# Fitting a nanobody to Mb2227c

The nanobody studied here covers a surface of Mb2227c, a Mycobacterium bovis protein, where strands bearing leucines and phenylalanines lie beside a helix and several charged loops. Every structure and binding outcome below is computed by a prediction model, not measured.

Target sequence: MTVQNEPSAKTHGVILTEAAAAKAKSLLDQEGRDDLALRIAVQPGGCAGLRYNLFFDDRTLDGDQTAEFGGVRLIVDRMSAPYVEGASIDFVDTIEKQGFTIDNPNATGSCACGDSFN

Starting nanobody: QVQLQESGGGLVQPGGSLRLSCAASGFSIAMYDMYWVRQAPEKGLEWVSTIEGLFGGPYYKDSVKGRFTVSRDNAKNTLYLQMNSLKPEDAAQYYCATEIYEGGRDVPYRGQGTQVTVSS

Computed backbone of the complex, before any changes:
């Protein structure tokens, strides 16, 4: 088995903006859980047929693709990677909403909620 | 230890307003979806509203959309439900709730509830 110093770093095309990375890092620091990574996955469902799932995860699965942004590991599983290639995960903090958002150039359509696409 | 404590219920006239609070401890509300459910006498639990943890987007049951607003203050670890234009059918015991991943499964948590009464 070949051991690499930087395995899978930025092998997936999903980007975590500086704002999103800072917010995710802040949440992990508050919980004392720097062992967790941020995972994005795509699964069937939602109003547009596919849905994003974004969560902190302590697992590493075979075929996971990982990149690091501002001290936060972002993981995309092998099956989800083609659907989110080139996507950008951001964080918004407005009067109307505080939360993470996804801008996915592969999507041909999306729901108004932003969590579903086709 | 996960705990949820609701407050802010009371008696109001139809058309009135109340703001419910849910103080959370033992976990960060910014990491988990939080929701409000209610139960009127002799009825089952009814979903009212959700605020997503990481995505932060609010969702509402159709009958309360435009009248109720769910929000949170992550610094105070507190969930809110602003209820405007209250109707008699909104009278119920209101609970905040969440599901937290623990020990390989999602574990449900719910507070003791706060009573909302709407009468002339």
């Amino acid at each position: 088995m070949t051991v690499q110093n930087e395995p899978s770093a930025k092998t997936h095309g999903v980007i975590l903006t500086e704002a999103a990375a800072a917010k995710a890092k802040s949440l992990l620091d508050q919980e004392g859980r720097d062992d967790l990574a941020l995972r994005i996955a795509v699964q069937p469902g939602g109003c547009a047929g596919l849905r994003y799932n974004l969560f902190f995860d302590d697992r590493t699965l075979d075929g996971d693709q990982t990149a690091e942004f501002g001290g936060v590991r972002l993981i995309v599983d092998r099956m989800s990677a083609p659907y989110v290639e080139g996507a950008s995960i951001d964080f918004v903090d407005t009067i109307e909403k505080q939360g993470f958002t996804i801008d996915n150039p592969n999507a041909t359509g999306s729901c108004a909620c932003g969590d579903s696409f086709n | 230890q996960v705990q949820l404590q609701e407050s802010g219920g009371g008696l109001v006239q139809p058309g009135g307003s109340l703001r419910l609070s849910c103080a959370a401890s033992g976990f960060s509300i910014a990491m988990y979806d939080m929701y409000w459910v209610r139960q009127a006498p002799e009825k089952g639990l009814e979903w009212v509203s959700t605020i997503e943890g990481l995505f932060g987007g609010p969702y509402y049951k159709d009958s309360v959309k435009g009248r109720f607003t769910v929000s949170r203050d992550n610094a105070k670890n507190t969930l809110y439900l602003q209820m405007n234009s209250l109707k008699p059918e909104d009278a119920a015991q209101y609970y905040c709730a969440t599901e937290i991943y623990e020990g390989g499964r999602d574990v449900p948590y719910r507070g003791q509830g706060t009573q909302v009464t709407v009468s002339s």

Numbering runs sequentially along each chain, without an antibody scheme. Edits always refer to the binder, whose binding loops are CDR1, CDR2 and CDR3.

Initially, binder M31 in CDR1 rests against target E31 and F56. In CDR2, binder L54 and F55 lie on the strands, while binder E52 and Y59 sit near target D115. This design is the first running best.

## CDR1 and the helix

Would you expect S28N to push the predicted affinity up or down?

Result: Neither direction, it seems. Binder S28 in CDR1 only grazes target L27 and E31. Asparagine hydrogen-bonds to target Q30 and leans on E31, but these contacts bring no clear gain, and the edit is set aside.

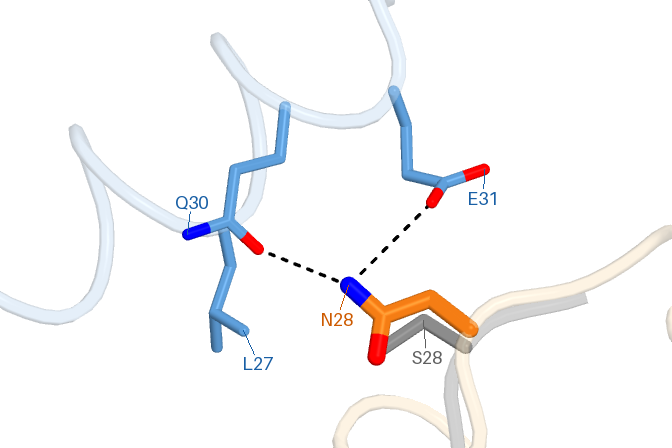
S28N, with the old side chain in gray, the new one in orange, and target L27, Q30 and E31 in blue. Each close-up shows one of several predicted models, with close polar atoms joined by dashes; the text counts only contacts that most of the models share.

## In and around CDR2

How does G56K change the modelled affinity?

Result: It probably lowers it, so glycine stays. Binder G56 in CDR2 brushes target Q98 and G99. The lysine variant cannot be placed reliably, so lack of room for a long side chain is only an inference.

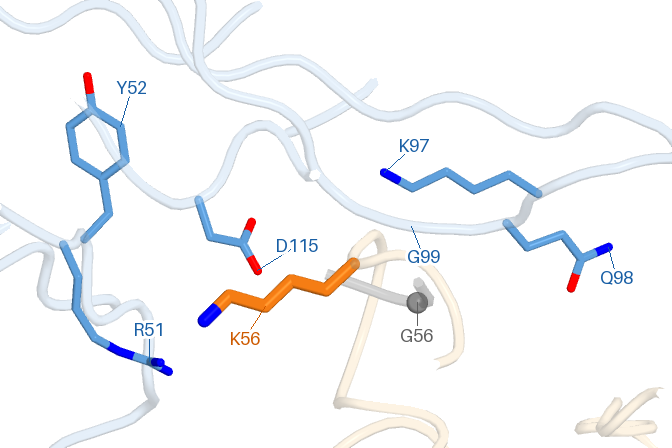
G56K laid onto the earlier design's pose, near target K97, Q98 and G99.

Can the variant with F55R and G56A out-bind the running best in the prediction?

Result: No, it falls short. Binder F55 lies against target L54, I102 and D115, and the new residues' positions are uncertain. A charge may suit this largely oily spot poorly, though either edit could be responsible.

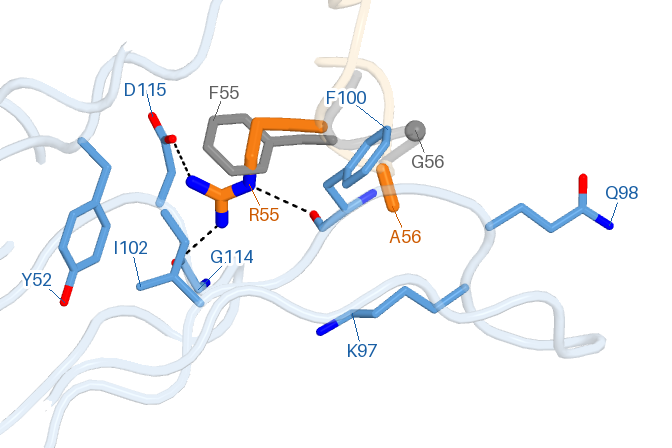
F55R and G56A, with target K97, F100, I102 and D115.

What is the predicted effect on binding of F27Y with G56S?

Result: None. Binder F27 in CDR1 skims target E31, and binder G56 has similarly light contacts. No dependable pose emerges, but the tie suggests that an added hydroxyl at 27 and a small residue at 56 are tolerable. Neither is kept.

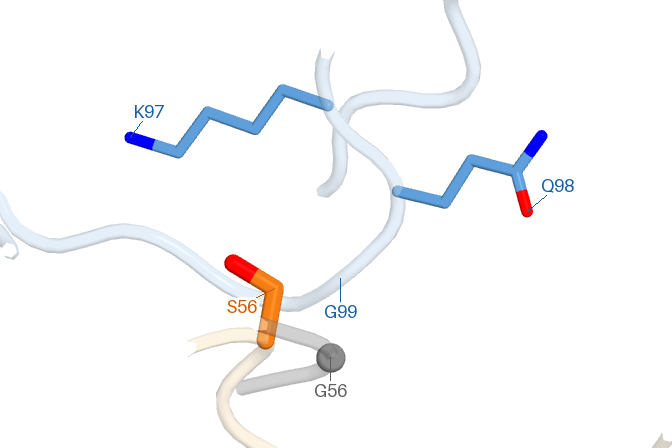
G56S beside target K97, Q98 and G99.

If you tried L54Y with G57W, what outcome would you anticipate?

Result: A predicted decline. Binder L54 nestles among target L54, F55, F56 and F100, its backbone hydrogen-bonded to that of F100, while binder G57 has no lasting contact. Two large rings may crowd the loop, but their placement is unresolved.

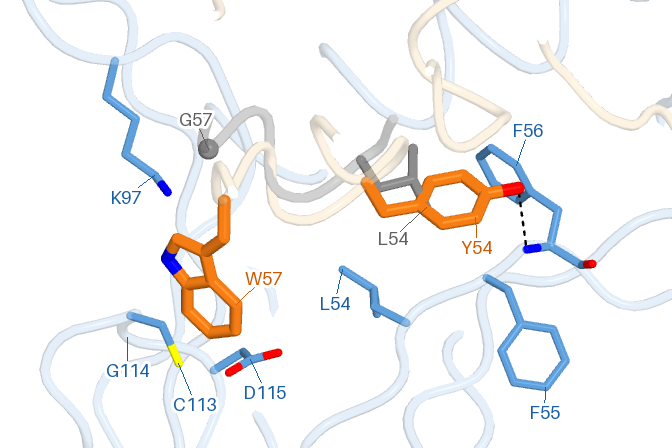
L54Y and G57W, with target L54, F55, F56, K97 and D115.

Is the variant with F55N and G56H predicted to bind more strongly or more weakly than the running best?

Result: More weakly. The ring that meets target L54 and I102 becomes a small polar amide, and the neighbouring glycine gains bulk. Either could hurt, and there is no trustworthy pose to consult.

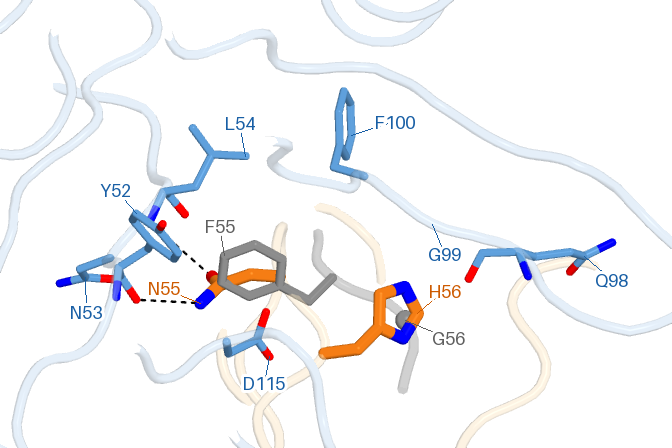
F55N and G56H, with target L54, Q98, G99 and F100.

Do F55V and G56S together move the computed affinity up or down?

Result: Down. Serine at binder position 56 appears in an earlier tie, so suspicion leans toward valine, which may be too short to reach target L54 and I102. With paired edits and an uncertain pose, that remains a guess.

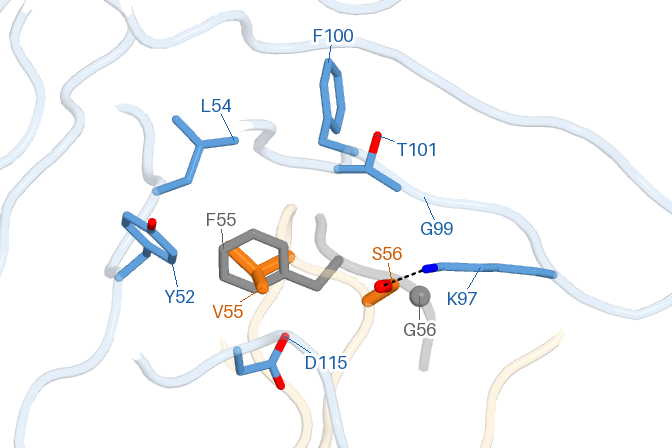
F55V and G56S, with target Y52, L54, G99 and F100.

What does L54D do to the predicted affinity?

Result: It probably lowers it. This edit isolates binder L54, which sits among the target's leucine and phenylalanine side chains. Aspartate has no reliable placement, but burying a charge without a partner is generally costly, which plausibly explains the loss.

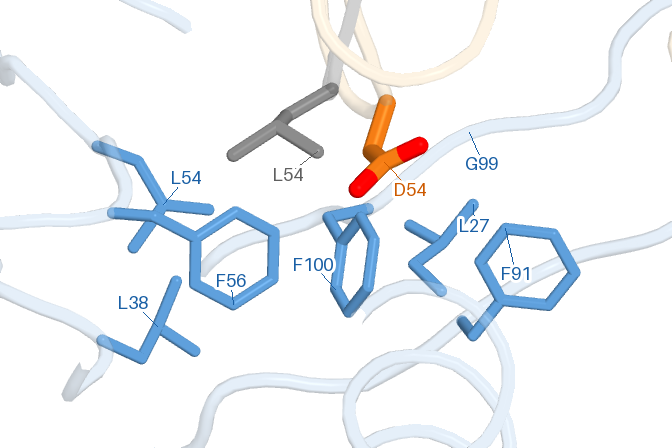
L54D laid onto the earlier design's pose, among target L27, L38, L54, F56 and F100.

Is the variant with S28N and L54H expected to out-bind the running best?

Result: No, it does worse, and the starting design remains the running best. Since S28N alone is neutral, histidine is the likelier cause. Its contacts are unclear, but a polar ring may be a poor substitute for leucine against target F56 and F100.

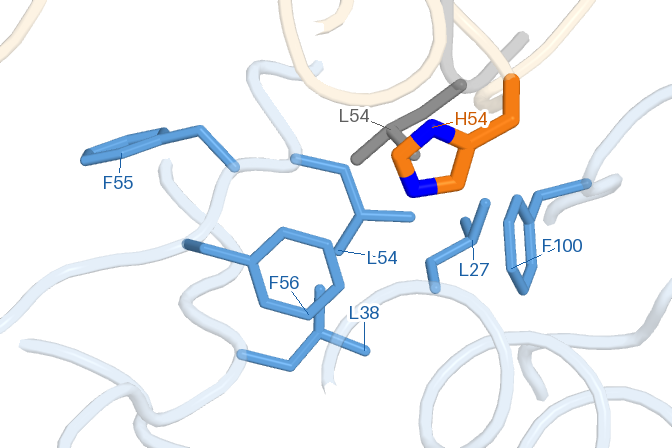
L54H among target L54, F55, F56 and F100.

Which word describes the predicted binding consequence of S28I with F55L?

Result: Improvement, and both edits carry forward. Binder I28 rests on target Q30 in the helix. Binder L55 keeps the phenylalanine's contacts with target L54, I102 and D115, adds Y52 and F100, and forms a backbone hydrogen bond to target K97. Branched leucine may fit here better than a flat ring, although the two edits share the credit.

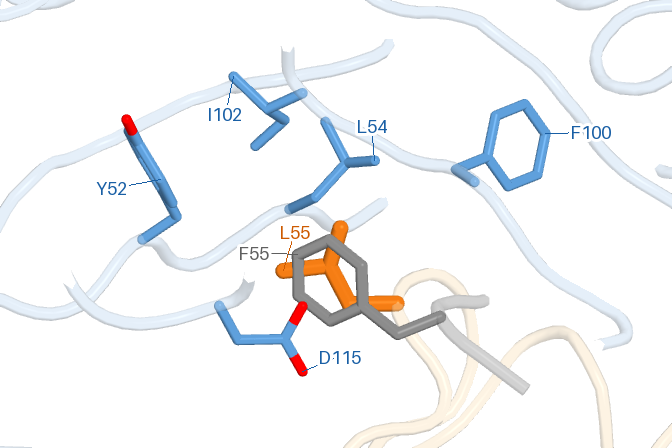
F55L with target Y52, L54, F100, I102 and D115.

What would you anticipate for binding if you now tried L55D?

Result: A computed decline, so leucine stays. Aspartate touches target G99 and hydrogen-bonds to the backbone of F100, but gives up the leucine's hydrophobic packing. Binder L54 also loses its backbone bond to target F100. Binder E52 no longer sits near the like charge of target D115, a relief that apparently does not compensate.

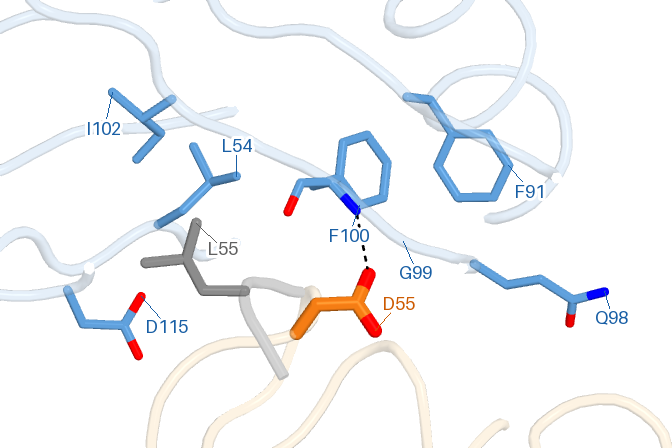
L55D with target L54, G99, F100 and I102.

## The CDR2 turn and CDR3

Do G56R and G104Y make a stronger or weaker predicted binder than the running best?

Result: Far weaker. In the running best, neither binder G56 nor G104 in CDR3 holds a steady contact, and the variant's pose is uncertain, so contacts do not explain the drop. Glycine allows tight turns, which large replacements might disturb in either loop.

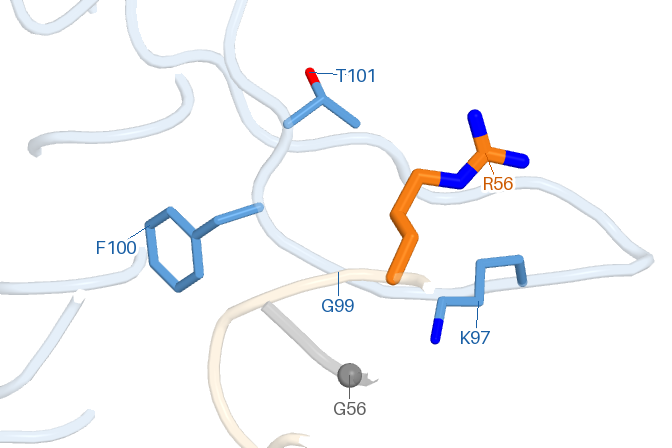
G56R near target K97, G99, F100 and T101.

In your opinion, does G103L push the modelled affinity up or down?

Result: Apparently neither. Binder position 103 in CDR3 makes no persistent contact as glycine or as leucine. The added hydrophobic group seems to have nothing to pack against, and it is not kept.

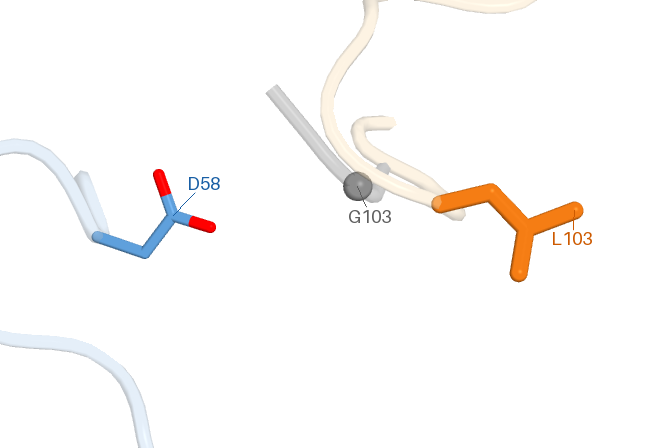
G103L with target D58.

How do L55M and G56Q change the expected affinity?

Result: They probably lower it. Methionine is hydrophobic but more flexible than the leucine seated against target Y52, L54, F100 and I102, and glutamine enlarges binder position 56. Neither can be located with confidence, so the cause stays open.

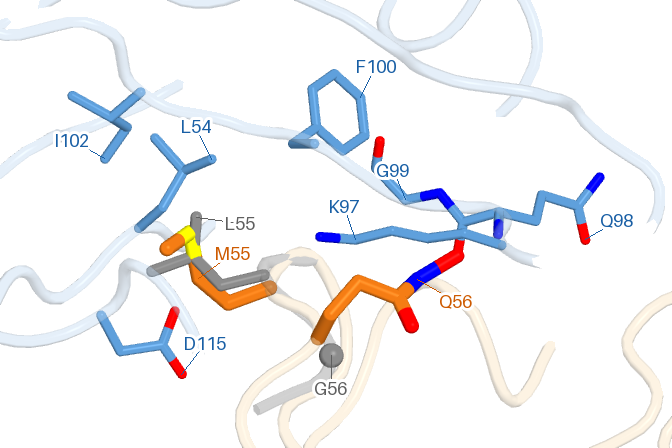
L55M and G56Q, with target L54, Q98, F100 and I102.

Can the variant with G56A and G57N beat the running best in predicted binding?

Result: Yes, it can, and it becomes the running best. Binder A56 lightly touches target K97, Q98 and G99, where glycine has no steady contact. Binder N57 turns a glancing contact with target D115 into packing and hydrogen-bonds to target K97. A neutral amide plausibly suits these charged loop residues, but neither edit is tested alone.

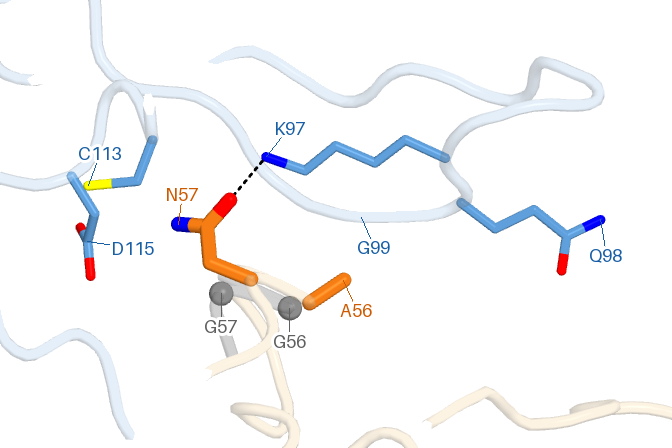
G56A and G57N, with target K97, Q98, G99 and D115.

What is the computed consequence for binding of L55Q with A56W?

Result: Decline. Glutamine still touches target L54 and hydrogen-bonds to its backbone, but loses target Y52, F100 and I102. Tryptophan leans on target Q98, and binder N57 loses its bond to target K97. The new contacts seem a poor exchange for leucine's packing, and both edits are dropped.

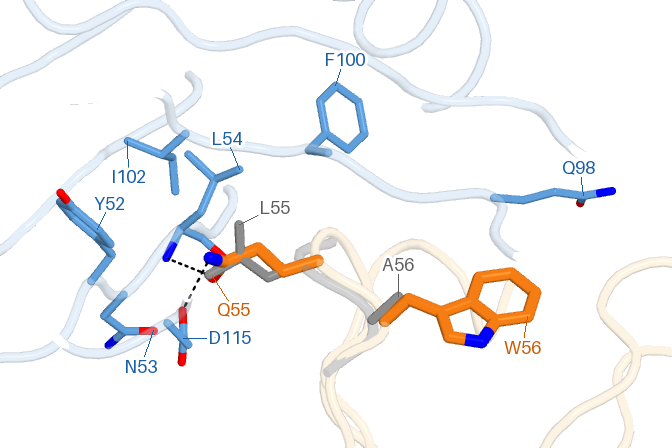
L55Q and A56W, with target L54, Q98, F100 and I102.

## Around target F56

Suppose you try M31L: what do you expect for binding?

Result: A predicted decline, so methionine stays. At this CDR1 position both residues meet target L27, E31 and F56, so the contacts do not explain the difference. Perhaps the unbranched methionine settles more easily between helix and strand.

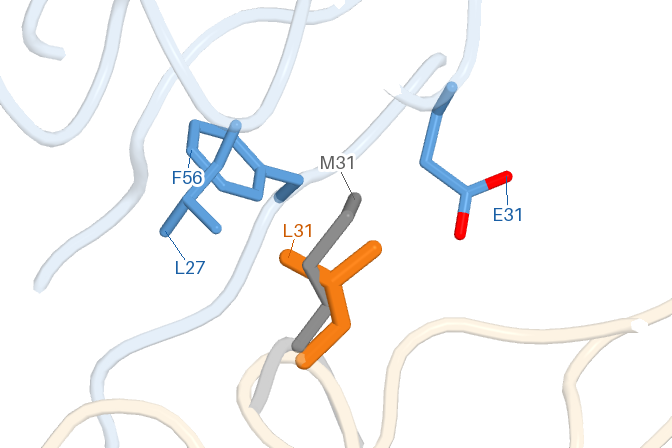
M31L against target L27, E31 and F56.

Is the Y101P variant modelled as a stronger or weaker binder than the running best?

Result: Far stronger, and the edit is kept. Binder Y101 in CDR3 lies against target D58 and hydrogen-bonds to it. Proline instead rests on target L36, with a backbone hydrogen bond to target R33.

The effect spreads: the backbone of binder G103 now bonds to target D58, and binder Y32 gains packing and a hydrogen bond with target E31, although binder N57 loses its bond to target K97. Proline restricts the backbone and may favor a loop shape that seats both CDR3 and CDR1.

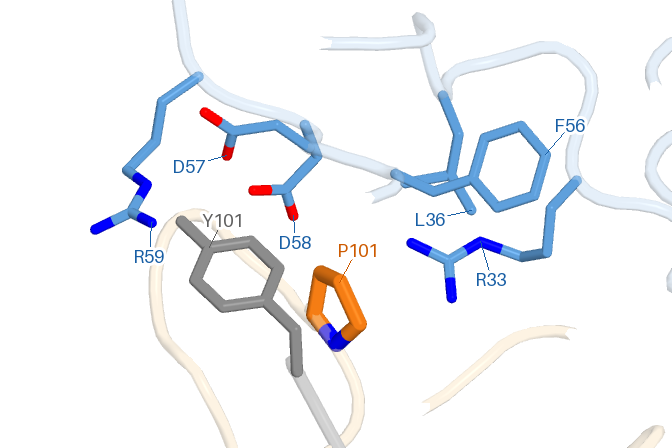
Y101P with target R33, L36, F56 and D58.

Do L54F and P101W send the predicted affinity up or down?

Result: Down, by a large margin. Binder F54 retains the leucine's contacts and adds target L27. Binder W101 lies against target R59, giving up R33 and L36. Binder I28 and Y32 lose their hydrogen bonds to target E31, while binder N57 regains its bond to target K97. The pattern points toward the loss of proline, though the paired edits cannot establish that.

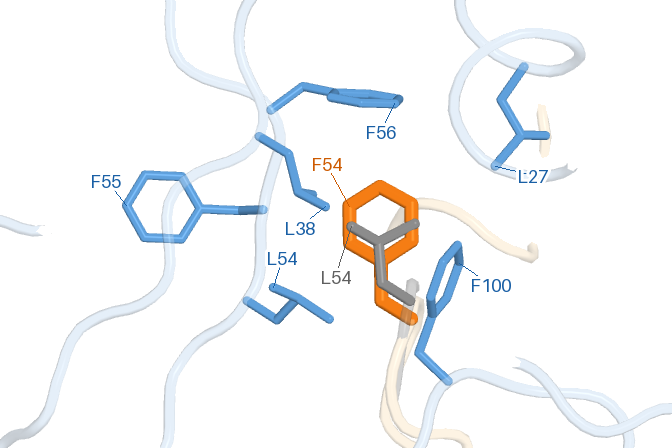
L54F among target L27, L38, L54, F55, F56 and F100.

## The whole interface

The best design overall carries S28I, F55L, G56A, G57N and Y101P. Its predicted binding is far better than the starting design's, and its interface is modelled with confidence.

Final nanobody: QVQLQESGGGLVQPGGSLRLSCAASGFIIAMYDMYWVRQAPEKGLEWVSTIEGLLANPYYKDSVKGRFTVSRDNAKNTLYLQMNSLKPEDAAQYYCATEIPEGGRDVPYRGQGTQVTVSS

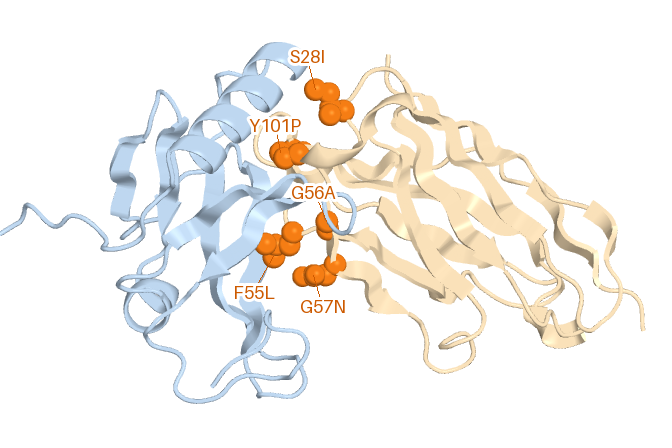
The final complex, with the target in pale blue, the binder in pale orange, and side chains that differ from the start as orange spheres.

On the strands, the predictions favor leucines at binder positions 54 and 55. Together they cover target L54, F55, F56, F100 and I102, with backbone hydrogen bonds to target F100 and K97. Beside them, the favored pair is a small alanine at 56 and an asparagine at 57, which ends up hydrogen-bonded to target D115. Binder Y59 and framework N74 add bonds to target R51 and Q98, respectively.

Along the helix, the predictions prefer methionine to leucine at binder position 31, with binder I28 and Y32 also engaging target E31. In CDR3 they strongly favor proline at 101, against target R33 and L36, while the backbones of binder G103 and G104 bond to target D58.

The predictions disfavor polar or charged residues at binder positions 54 and 55 and large aromatic residues at 101. Every variant with a bulky residue at 56 also fares worse, though only lysine is tested alone. Overall, they favor well-fitted hydrophobic side chains at the centre, with loop shapes that let hydrogen bonds form around the rim.